# Side-chain swaps in an antibody Fv against the amidase AmpD

A phenylalanine sat on a loop between an aspartate and a glutamate, offering an aromatic ring amid negative charge. It was the most distinctive residue of this site on AmpD, a 1,6-anhydro-N-acetylmuramyl-L-alanine amidase from Aeromonadales. The structures and binding effects described here were all predicted by computer, and none is an experimental result.

Target sequence: MRIVAGWMEGVRQVPTPFFNARKKPFNISLIVIHGISLPPGIFGGHYIDDLFTGTLDKNADPYFAGIYKLEVSTHLFINRQGIITQYVSFLDRAWHAGRSAYNGEVECNDFSVGIELEGTDFEAYTDKQYQSLNAAVKALRRTYPQIQNRIAGHSDIAPGRKTDPGPFFDFSKLSPDF

Starting Fv: VH: EVQLQQSGPVLVKPGASVKISCKASGYTFTSFEMHWVRQSNGKSLEWIGRIEPLIGHTSYKHNFKDKASLTVDKSSSTAYMELHSLTSEDSAVYYCAREFLDYWGQGTTLTVSS VL: QAVVTQESALTTSPGETVTLTCRSSTGAITESKGVNWVQEKPDHLFTGLIAGNKKRLPGVPARFSGSLIGDKAALTITGAQTEDEAIYFCALIEGQKFVFGGGTKLTVL

Computed backbone of the complex, before any changes:
Amino acid sequence: MRIVAGWMEGVRQVPTPFFNARKKPFNISLIVIHGISLPPGIFGGHYIDDLFTGTLDKNADPYFAGIYKLEVSTHLFINRQGIITQYVSFLDRAWHAGRSAYNGEVECNDFSVGIELEGTDFEAYTDKQYQSLNAAVKALRRTYPQIQNRIAGHSDIAPGRKTDPGPFFDFSKLSPDF
Amino acid sequence: EVQLQQSGPVLVKPGASVKISCKASGYTFTSFEMHWVRQSNGKSLEWIGRIEPLIGHTSYKHNFKDKASLTVDKSSSTAYMELHSLTSEDSAVYYCAREFLDYWGQGTTLTVSS
Amino acid sequence: QAVVTQESALTTSPGETVTLTCRSSTGAITESKGVNWVQEKPDHLFTGLIAGNKKRLPGVPARFSGSLIGDKAALTITGAQTEDEAIYFCALIEGQKFVFGGGTKLTVL
């Protein structure tokens, strides 16, 4: 899988306006794994695209009334079938981490790639999701070698504020790939 | 530091209702589910239900659907469980526990006595 | 409704390795149908140890580990300490619900 000008070839692309310039555009050194389902616990449909493009209908579910105004995005989203969607160039800053720190480095949006997995905190992610995630991580490490093995969950960089990707996400299923 | 502080012990007559509080601190209250569990005879644990604090979605064990009502007050970071139509068989220690069962309240002893 | 079965009591000595098990009546415990492990110490002091079969929770000593062994979940204490004398509950995850086992009383002599 190749990355050309910050975009992964051969994946679904849904560009969002929810991004800005990175302060150091070639200092991409962290991957942050997230989990998401909209509405919570429900998979499929178009609501993930709608949230990340700012078009979520507040009336489509009671949960959406509290989140539809959020200006949030991610670089990649991997659904339950392992289908990858990219919303933001890896060279640009996506809005995924919030108030965060990794090994004392604050503001993880500035230097990280966000990857959202469709899932919940109380069930396993699918084998197809791990296959797609491993392919994406391999491509990202090749293109941005400062990443190395710096891969963290959202809950790791925002402890006590975020729970995702949850205890069923298995970091040992990520290939060490050297 | 994560802390779950529960309301004090309660002694009531059969047929009464009681409301137990669980005040959370040290974390973002709306980011974590709150679970409720009871311990009978000082040993066995029974899951009662859960609440998602952002919008108030609840799930209950079937035998508690008419016994318990879970609510939250987001402004005070407090979860509540109301227990209805109490009998002596409801006498137990009741706990709130955060999502993943990682942090627990100190327990609230409920005694239902005629 | 699942019945979750644990050993009622186990005895070990300081420095020994002990394994507690958890079995469901409704089928194998798996990566997609898992358990949490909880410790109860005297005076109703409950602490989570393991979530999602294997994930050690923050602040839990490294001697505690969770695993799957055949159809069962397991909690292993490698190098048991006297302060590990407690009751250990397995909580089976069924959707958004928990089903607790009867608990294992661990004595460390």

Numbering runs sequentially along each chain and follows no antibody scheme. Each step was compared with the parent, meaning the best design up to that point.

## Step 1: heavy-chain Ile55 to Tyr

Swapping heavy-chain Ile55 to Tyr in CDR-H2 gave a design predicted to bind worse. The isoleucine had rested against target Tyr63, on a helix. The tyrosine kept that contact and also reached target Gly66, so the contacts did not explain the loss. The parent stayed.

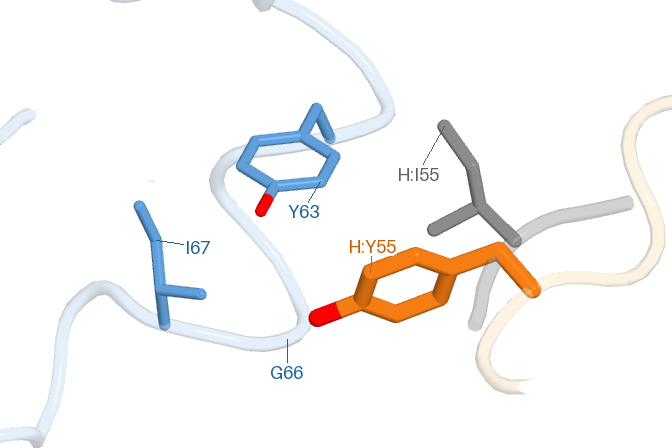
Heavy-chain Ile55 to Tyr beside target Tyr63, Gly66 and Ile67, with the old side chain gray, the new one orange and target residues blue. The close-ups each come from a single predicted structure, whose polar contacts are dashed; the discussion ignores those that don't recur across predictions.

## Step 2: heavy-chain Phe100 to Thr

With heavy-chain Phe100 changed to Thr in CDR-H3, the Fv was predicted to bind far worse. The ring had lain against target Asp121, Thr163 and Pro167, and without it the complex could not be modelled reliably. A small, polar threonine probably could not span those loop residues as a broad, flat ring did. Phe100 was kept.

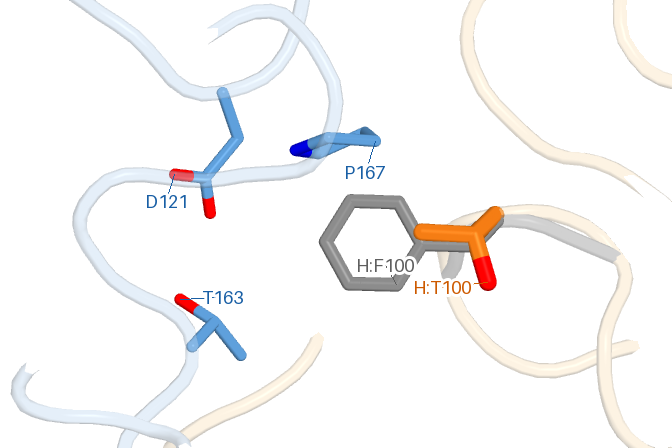
Heavy-chain Phe100 to Thr, overlaid on the parent's pose, with target Asp121, Thr163 and Pro167.

## Step 3: heavy-chain Phe32 to Leu

Heavy-chain Phe32 to Leu, in CDR-H1, was predicted to bind much worse. The phenylalanine had covered target Gly160 and Thr163, while the variant had no trustworthy placement. Glycine leaves backbone exposed for a ring to lie on, so shape may have mattered more here than hydrophobicity alone. The swap was dropped.

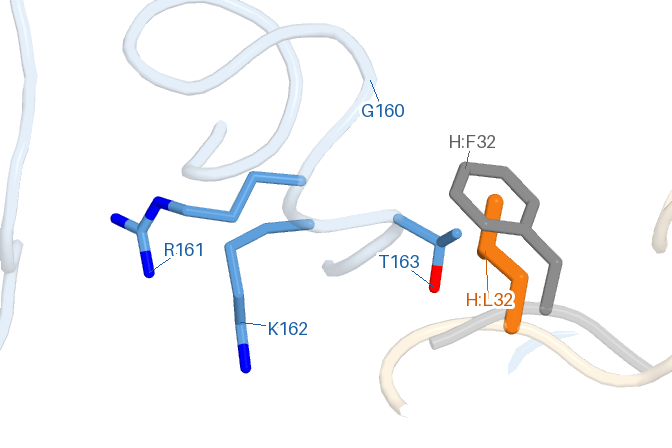
Heavy-chain Phe32 to Leu with target Gly160, Arg161, Lys162 and Thr163.

## Step 4: heavy-chain Ile55 to Met and light-chain Ile93 to Val

Made together, heavy-chain Ile55 to Met and light-chain Ile93 to Val produced an Fv predicted to bind better. Each kept its partner: the methionine lay against target Tyr63, and the valine, in CDR-L3, against target Phe168. Elsewhere, light-chain Lys54 gained a salt bridge to target Asp170.

Flexible methionine often fits well against aromatic rings, and the smaller valine may have let the light chain settle differently. Neither swap was tested alone, so neither could take the credit. Both went into the new parent.

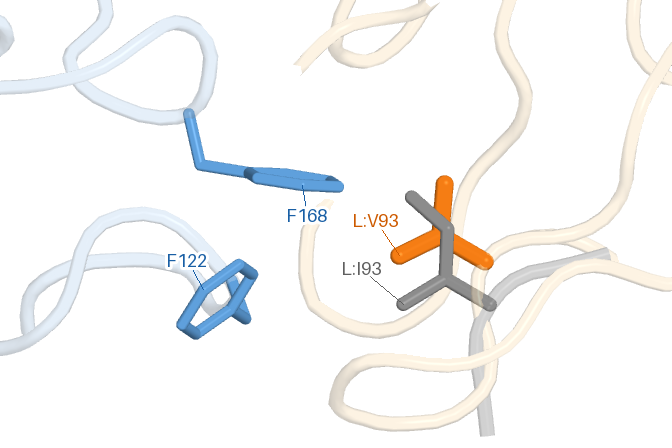
Light-chain Ile93 to Val with target Phe122 and Phe168.

## Step 5: heavy-chain His57 to Arg

Changing heavy-chain His57 to Arg in CDR-H2 led to better predicted binding. The histidine had made no consistent contact with the target, whereas the arginine formed a salt bridge with target Asp61. Its greater reach and dependable positive charge likely put an idle position to work. Arg57 was carried forward.

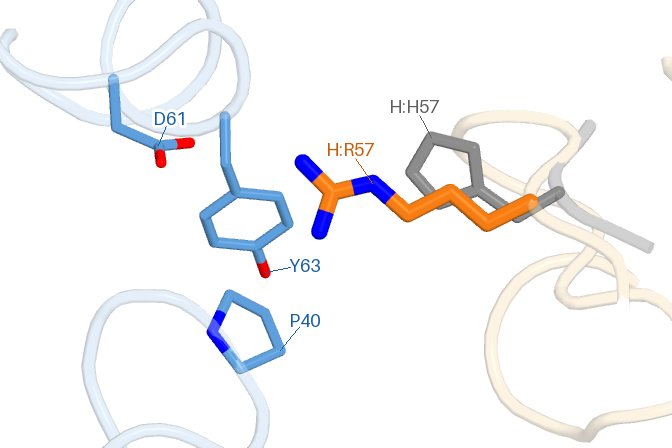
Heavy-chain His57 to Arg with target Pro40, Asp61 and Tyr63.

## Step 6: heavy-chain Thr28 to Ile

Heavy-chain Thr28 to Ile, in CDR-H1, left predicted binding about the same. The threonine had touched target Arg161 and hydrogen-bonded to target Gly160 through both its backbone and its side chain. Isoleucine lost the hydroxyl's bond but kept the rest, suggesting that the hydroxyl added little. The parent retained Thr28.

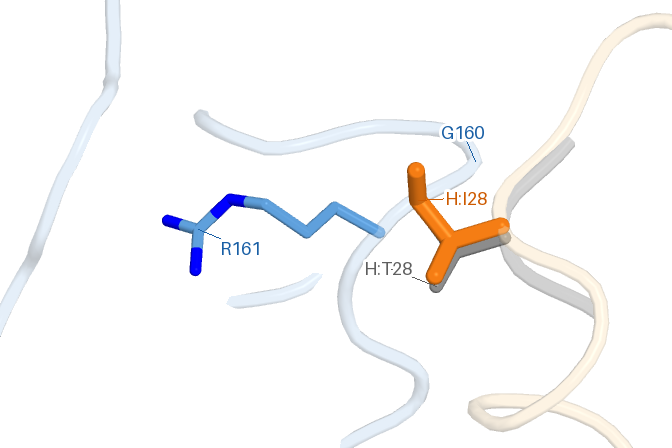
Heavy-chain Thr28 to Ile with target Gly160 and Arg161.

## Step 7: light-chain Gly95 to Asp

The Fv was predicted to bind worse after light-chain Gly95 was swapped to Asp in CDR-L3. The glycine had only grazed target Phe122, and the aspartate found no lasting partner, although heavy-chain Glu99 now met that ring. An unpaired carboxylate near an acidic target loop may have been costly, or CDR-L3 may have needed glycine's flexibility. Gly95 stayed.

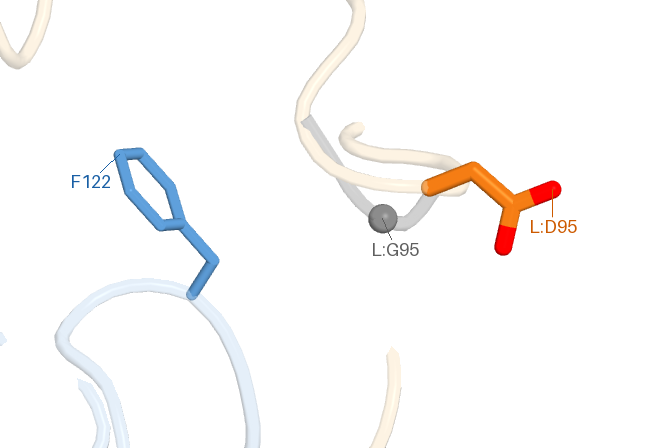
Light-chain Gly95 to Asp with target Phe122.

## Step 8: light-chain Lys54 to Asp

Light-chain Lys54 to Asp, in CDR-L2, was predicted to bind far worse. The lysine had formed a salt bridge with target Asp170, and the variant yielded no dependable model of the complex. Reversing the charge presumably replaced attraction with repulsion, though this swap could not separate those two costs. It was discarded.

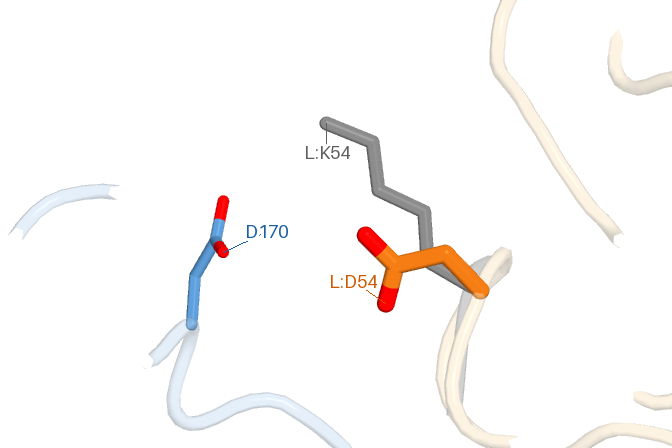
Light-chain Lys54 to Asp, overlaid on the parent's pose, with target Asp170.

## Step 9: heavy-chain Glu99 to Gln

Swapping heavy-chain Glu99 to Gln in CDR-H3 gave a variant predicted to bind better. The glutamate had sat close to the like charge of target Asp121. The glutamine hydrogen-bonded to that aspartate and leaned on target Phe122, which heavy-chain Glu33 now touched too.

An amide is nearly the same shape as a carboxylate, but it is neutral and can donate hydrogen bonds. The swap probably turned a repulsion into an attraction without adding bulk. This design became the parent.

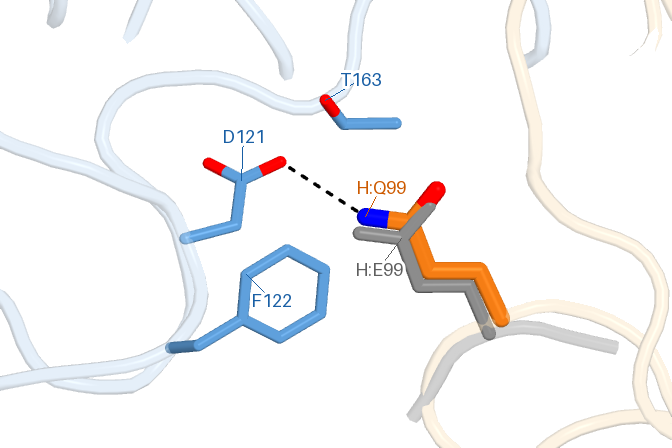
Heavy-chain Glu99 to Gln with target Asp121, Phe122 and Thr163.

## Step 10: heavy-chain Phe32 to Gln

With heavy-chain Phe32 swapped to Gln, predicted binding was worse. The glutamine still met target Thr163 but not Gly160, and neighbouring heavy-chain Ser31 lost its hydrogen bond to the backbone of target Arg161. Taken with the leucine result, this suggested that the ring helped seat CDR-H1 on the target loop. Phe32 remained.

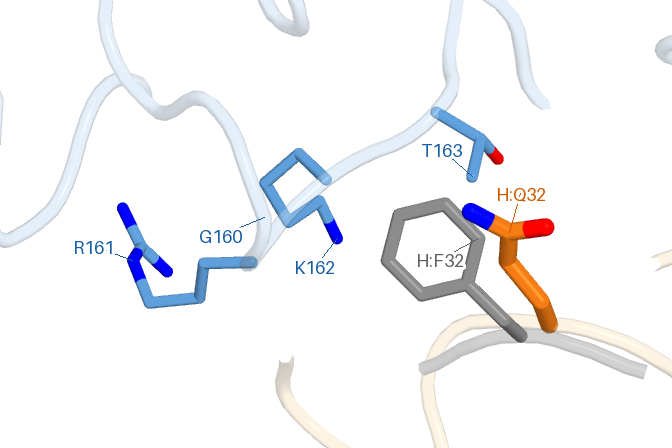
Heavy-chain Phe32 to Gln with target Gly160, Arg161, Lys162 and Thr163.

## Step 11: heavy-chain Thr28 to Leu

Heavy-chain Thr28 to Leu was predicted to bind about as well as the parent. Like isoleucine, leucine gave up the side-chain hydrogen bond to target Gly160 while preserving the backbone bond and the contact with target Arg161. The position appeared to work mainly through its backbone, and the threonine was left in place.

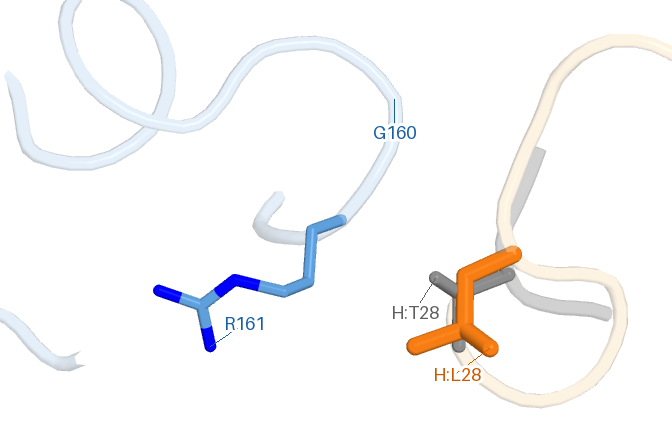
Heavy-chain Thr28 to Leu with target Gly160 and Arg161.

## Step 12: light-chain Glu31 to Arg

Replacing light-chain Glu31 with Arg in CDR-L1 made the predicted binding worse. The glutamate had been in a mixed setting, near the like charge of target Asp170 but salt-bridged to target Lys173. The arginine made no bridge to Asp170 and instead lay against Lys173, positive beside positive. The lysine seemed to be the partner that counted, and Glu31 was kept.

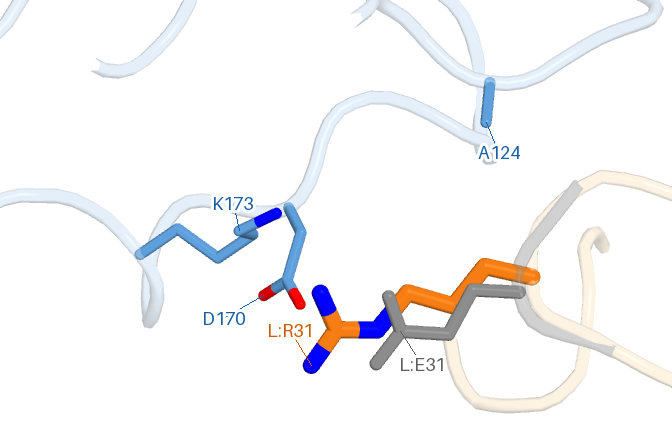
Light-chain Glu31 to Arg with target Ala124, Asp170 and Lys173.

## Step 13: light-chain Val93 to Trp

Light-chain Val93 to Trp resulted in an Fv predicted to bind worse. Where the valine had touched target Phe168, the tryptophan lay against target Phe122 instead, and light-chain Gln96 lost its own contact with Phe122. The large indole apparently did not fit the valine's spot and displaced a neighbour. Val93 stayed.

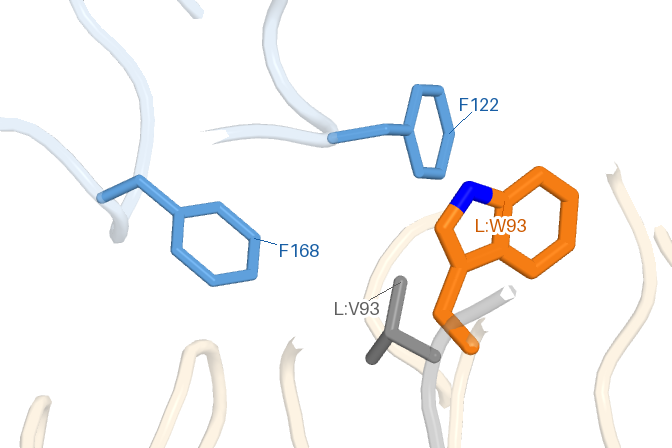
Light-chain Val93 to Trp with target Phe122 and Phe168.

## Step 14: heavy-chain Gln99 to Tyr

When heavy-chain Gln99 became Tyr, the design was predicted to bind worse. The tyrosine preserved the hydrogen bond to target Asp121 and pressed against target Asp121, Phe122 and Thr163. Heavy-chain Phe32 gained contact with target Arg161, and both heavy-chain Phe100 and light-chain Val93 reached Phe122, while heavy-chain Glu33 lost it.

The richer contacts did not account for the outcome, though the ring may have crowded a space that suited glutamine. The parent was unchanged.

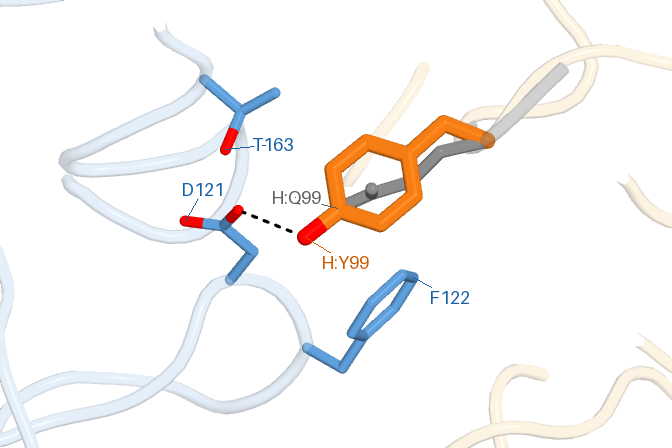
Heavy-chain Gln99 to Tyr with target Asp121, Phe122 and Thr163.

## Step 15: light-chain Glu31 to Leu

Worse binding was predicted for light-chain Glu31 to Leu. The leucine removed the like charge near target Asp170, but it also gave up the salt bridge to target Lys173 and only brushed target Ala124 and Phe168. As with arginine, losing the bridge seemed to outweigh any relief. The glutamate was retained.

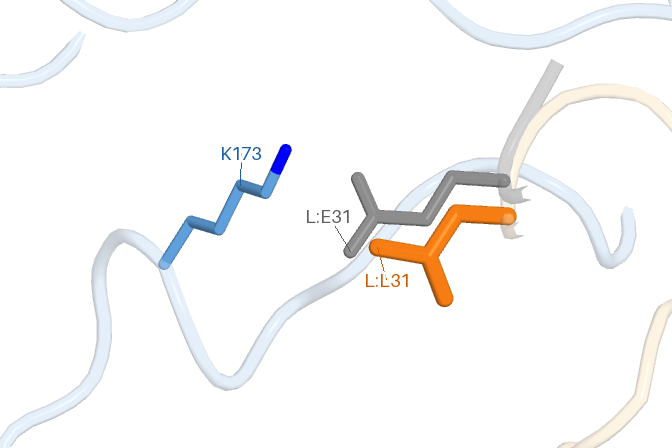
Light-chain Glu31 to Leu with target Lys173.

## Step 16: heavy-chain Glu33 to Tyr

Heavy-chain Glu33 to Tyr, in CDR-H1, was predicted to bind worse than the parent. Both side chains lay against target Phe122, so the contacts offered no clear reason. Putting one aromatic ring beside another was not enough, and the swap was set aside.

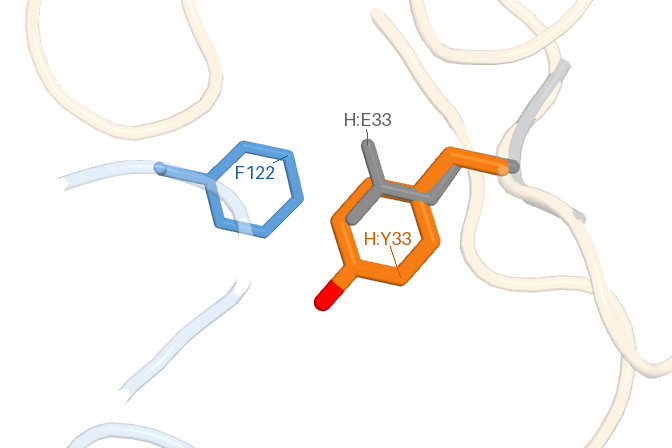
Heavy-chain Glu33 to Tyr with target Phe122.

## The final design and what the target wants

The best design was the parent from step 9, carrying heavy-chain Ile55 to Met, His57 to Arg and Glu99 to Gln, plus light-chain Ile93 to Val. It was predicted to bind far better than the starting Fv, with a confidently modelled interface.

Final Fv: VH: EVQLQQSGPVLVKPGASVKISCKASGYTFTSFEMHWVRQSNGKSLEWIGRIEPLMGRTSYKHNFKDKASLTVDKSSSTAYMELHSLTSEDSAVYYCARQFLDYWGQGTTLTVSS VL: QAVVTQESALTTSPGETVTLTCRSSTGAITESKGVNWVQEKPDHLFTGLIAGNKKRLPGVPARFSGSLIGDKAALTITGAQTEDEAIYFCALVEGQKFVFGGGTKLTVL

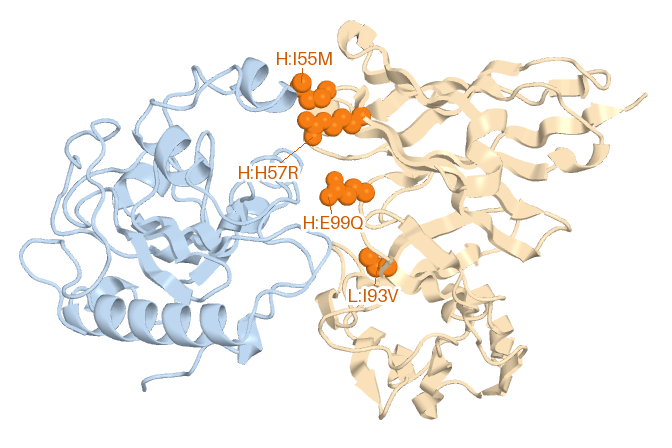
The whole final complex, with the target pale blue, the Fv pale orange and the side chains that differ from the start as orange spheres.

The predictions favored phenylalanine at heavy-chain 100, against target Asp121, Thr163 and Pro167, and at heavy-chain 32, against target Gly160 and Thr163. Heavy-chain 28 tolerated different side chains while its backbone held Gly160. Aliphatic residues suited heavy-chain 55 by target Tyr63 and light-chain 93 by target Phe168.

Among polar positions, they favored arginine at heavy-chain 57 for target Asp61, a neutral amide at heavy-chain 99 for target Asp121, and glutamate at light-chain 31 for target Lys173. Lysine was strongly preferred to aspartate at light-chain 54, although its bridge to target Asp170 was not among the final model's contacts.

The predictions argued against removing either heavy-chain phenylalanine ring, introducing acids near target Asp170 or the Asp121 loop, and adding bulky aromatics beside target Tyr63 or Phe122. Matching each position's charge and size served better than simply touching more of the target.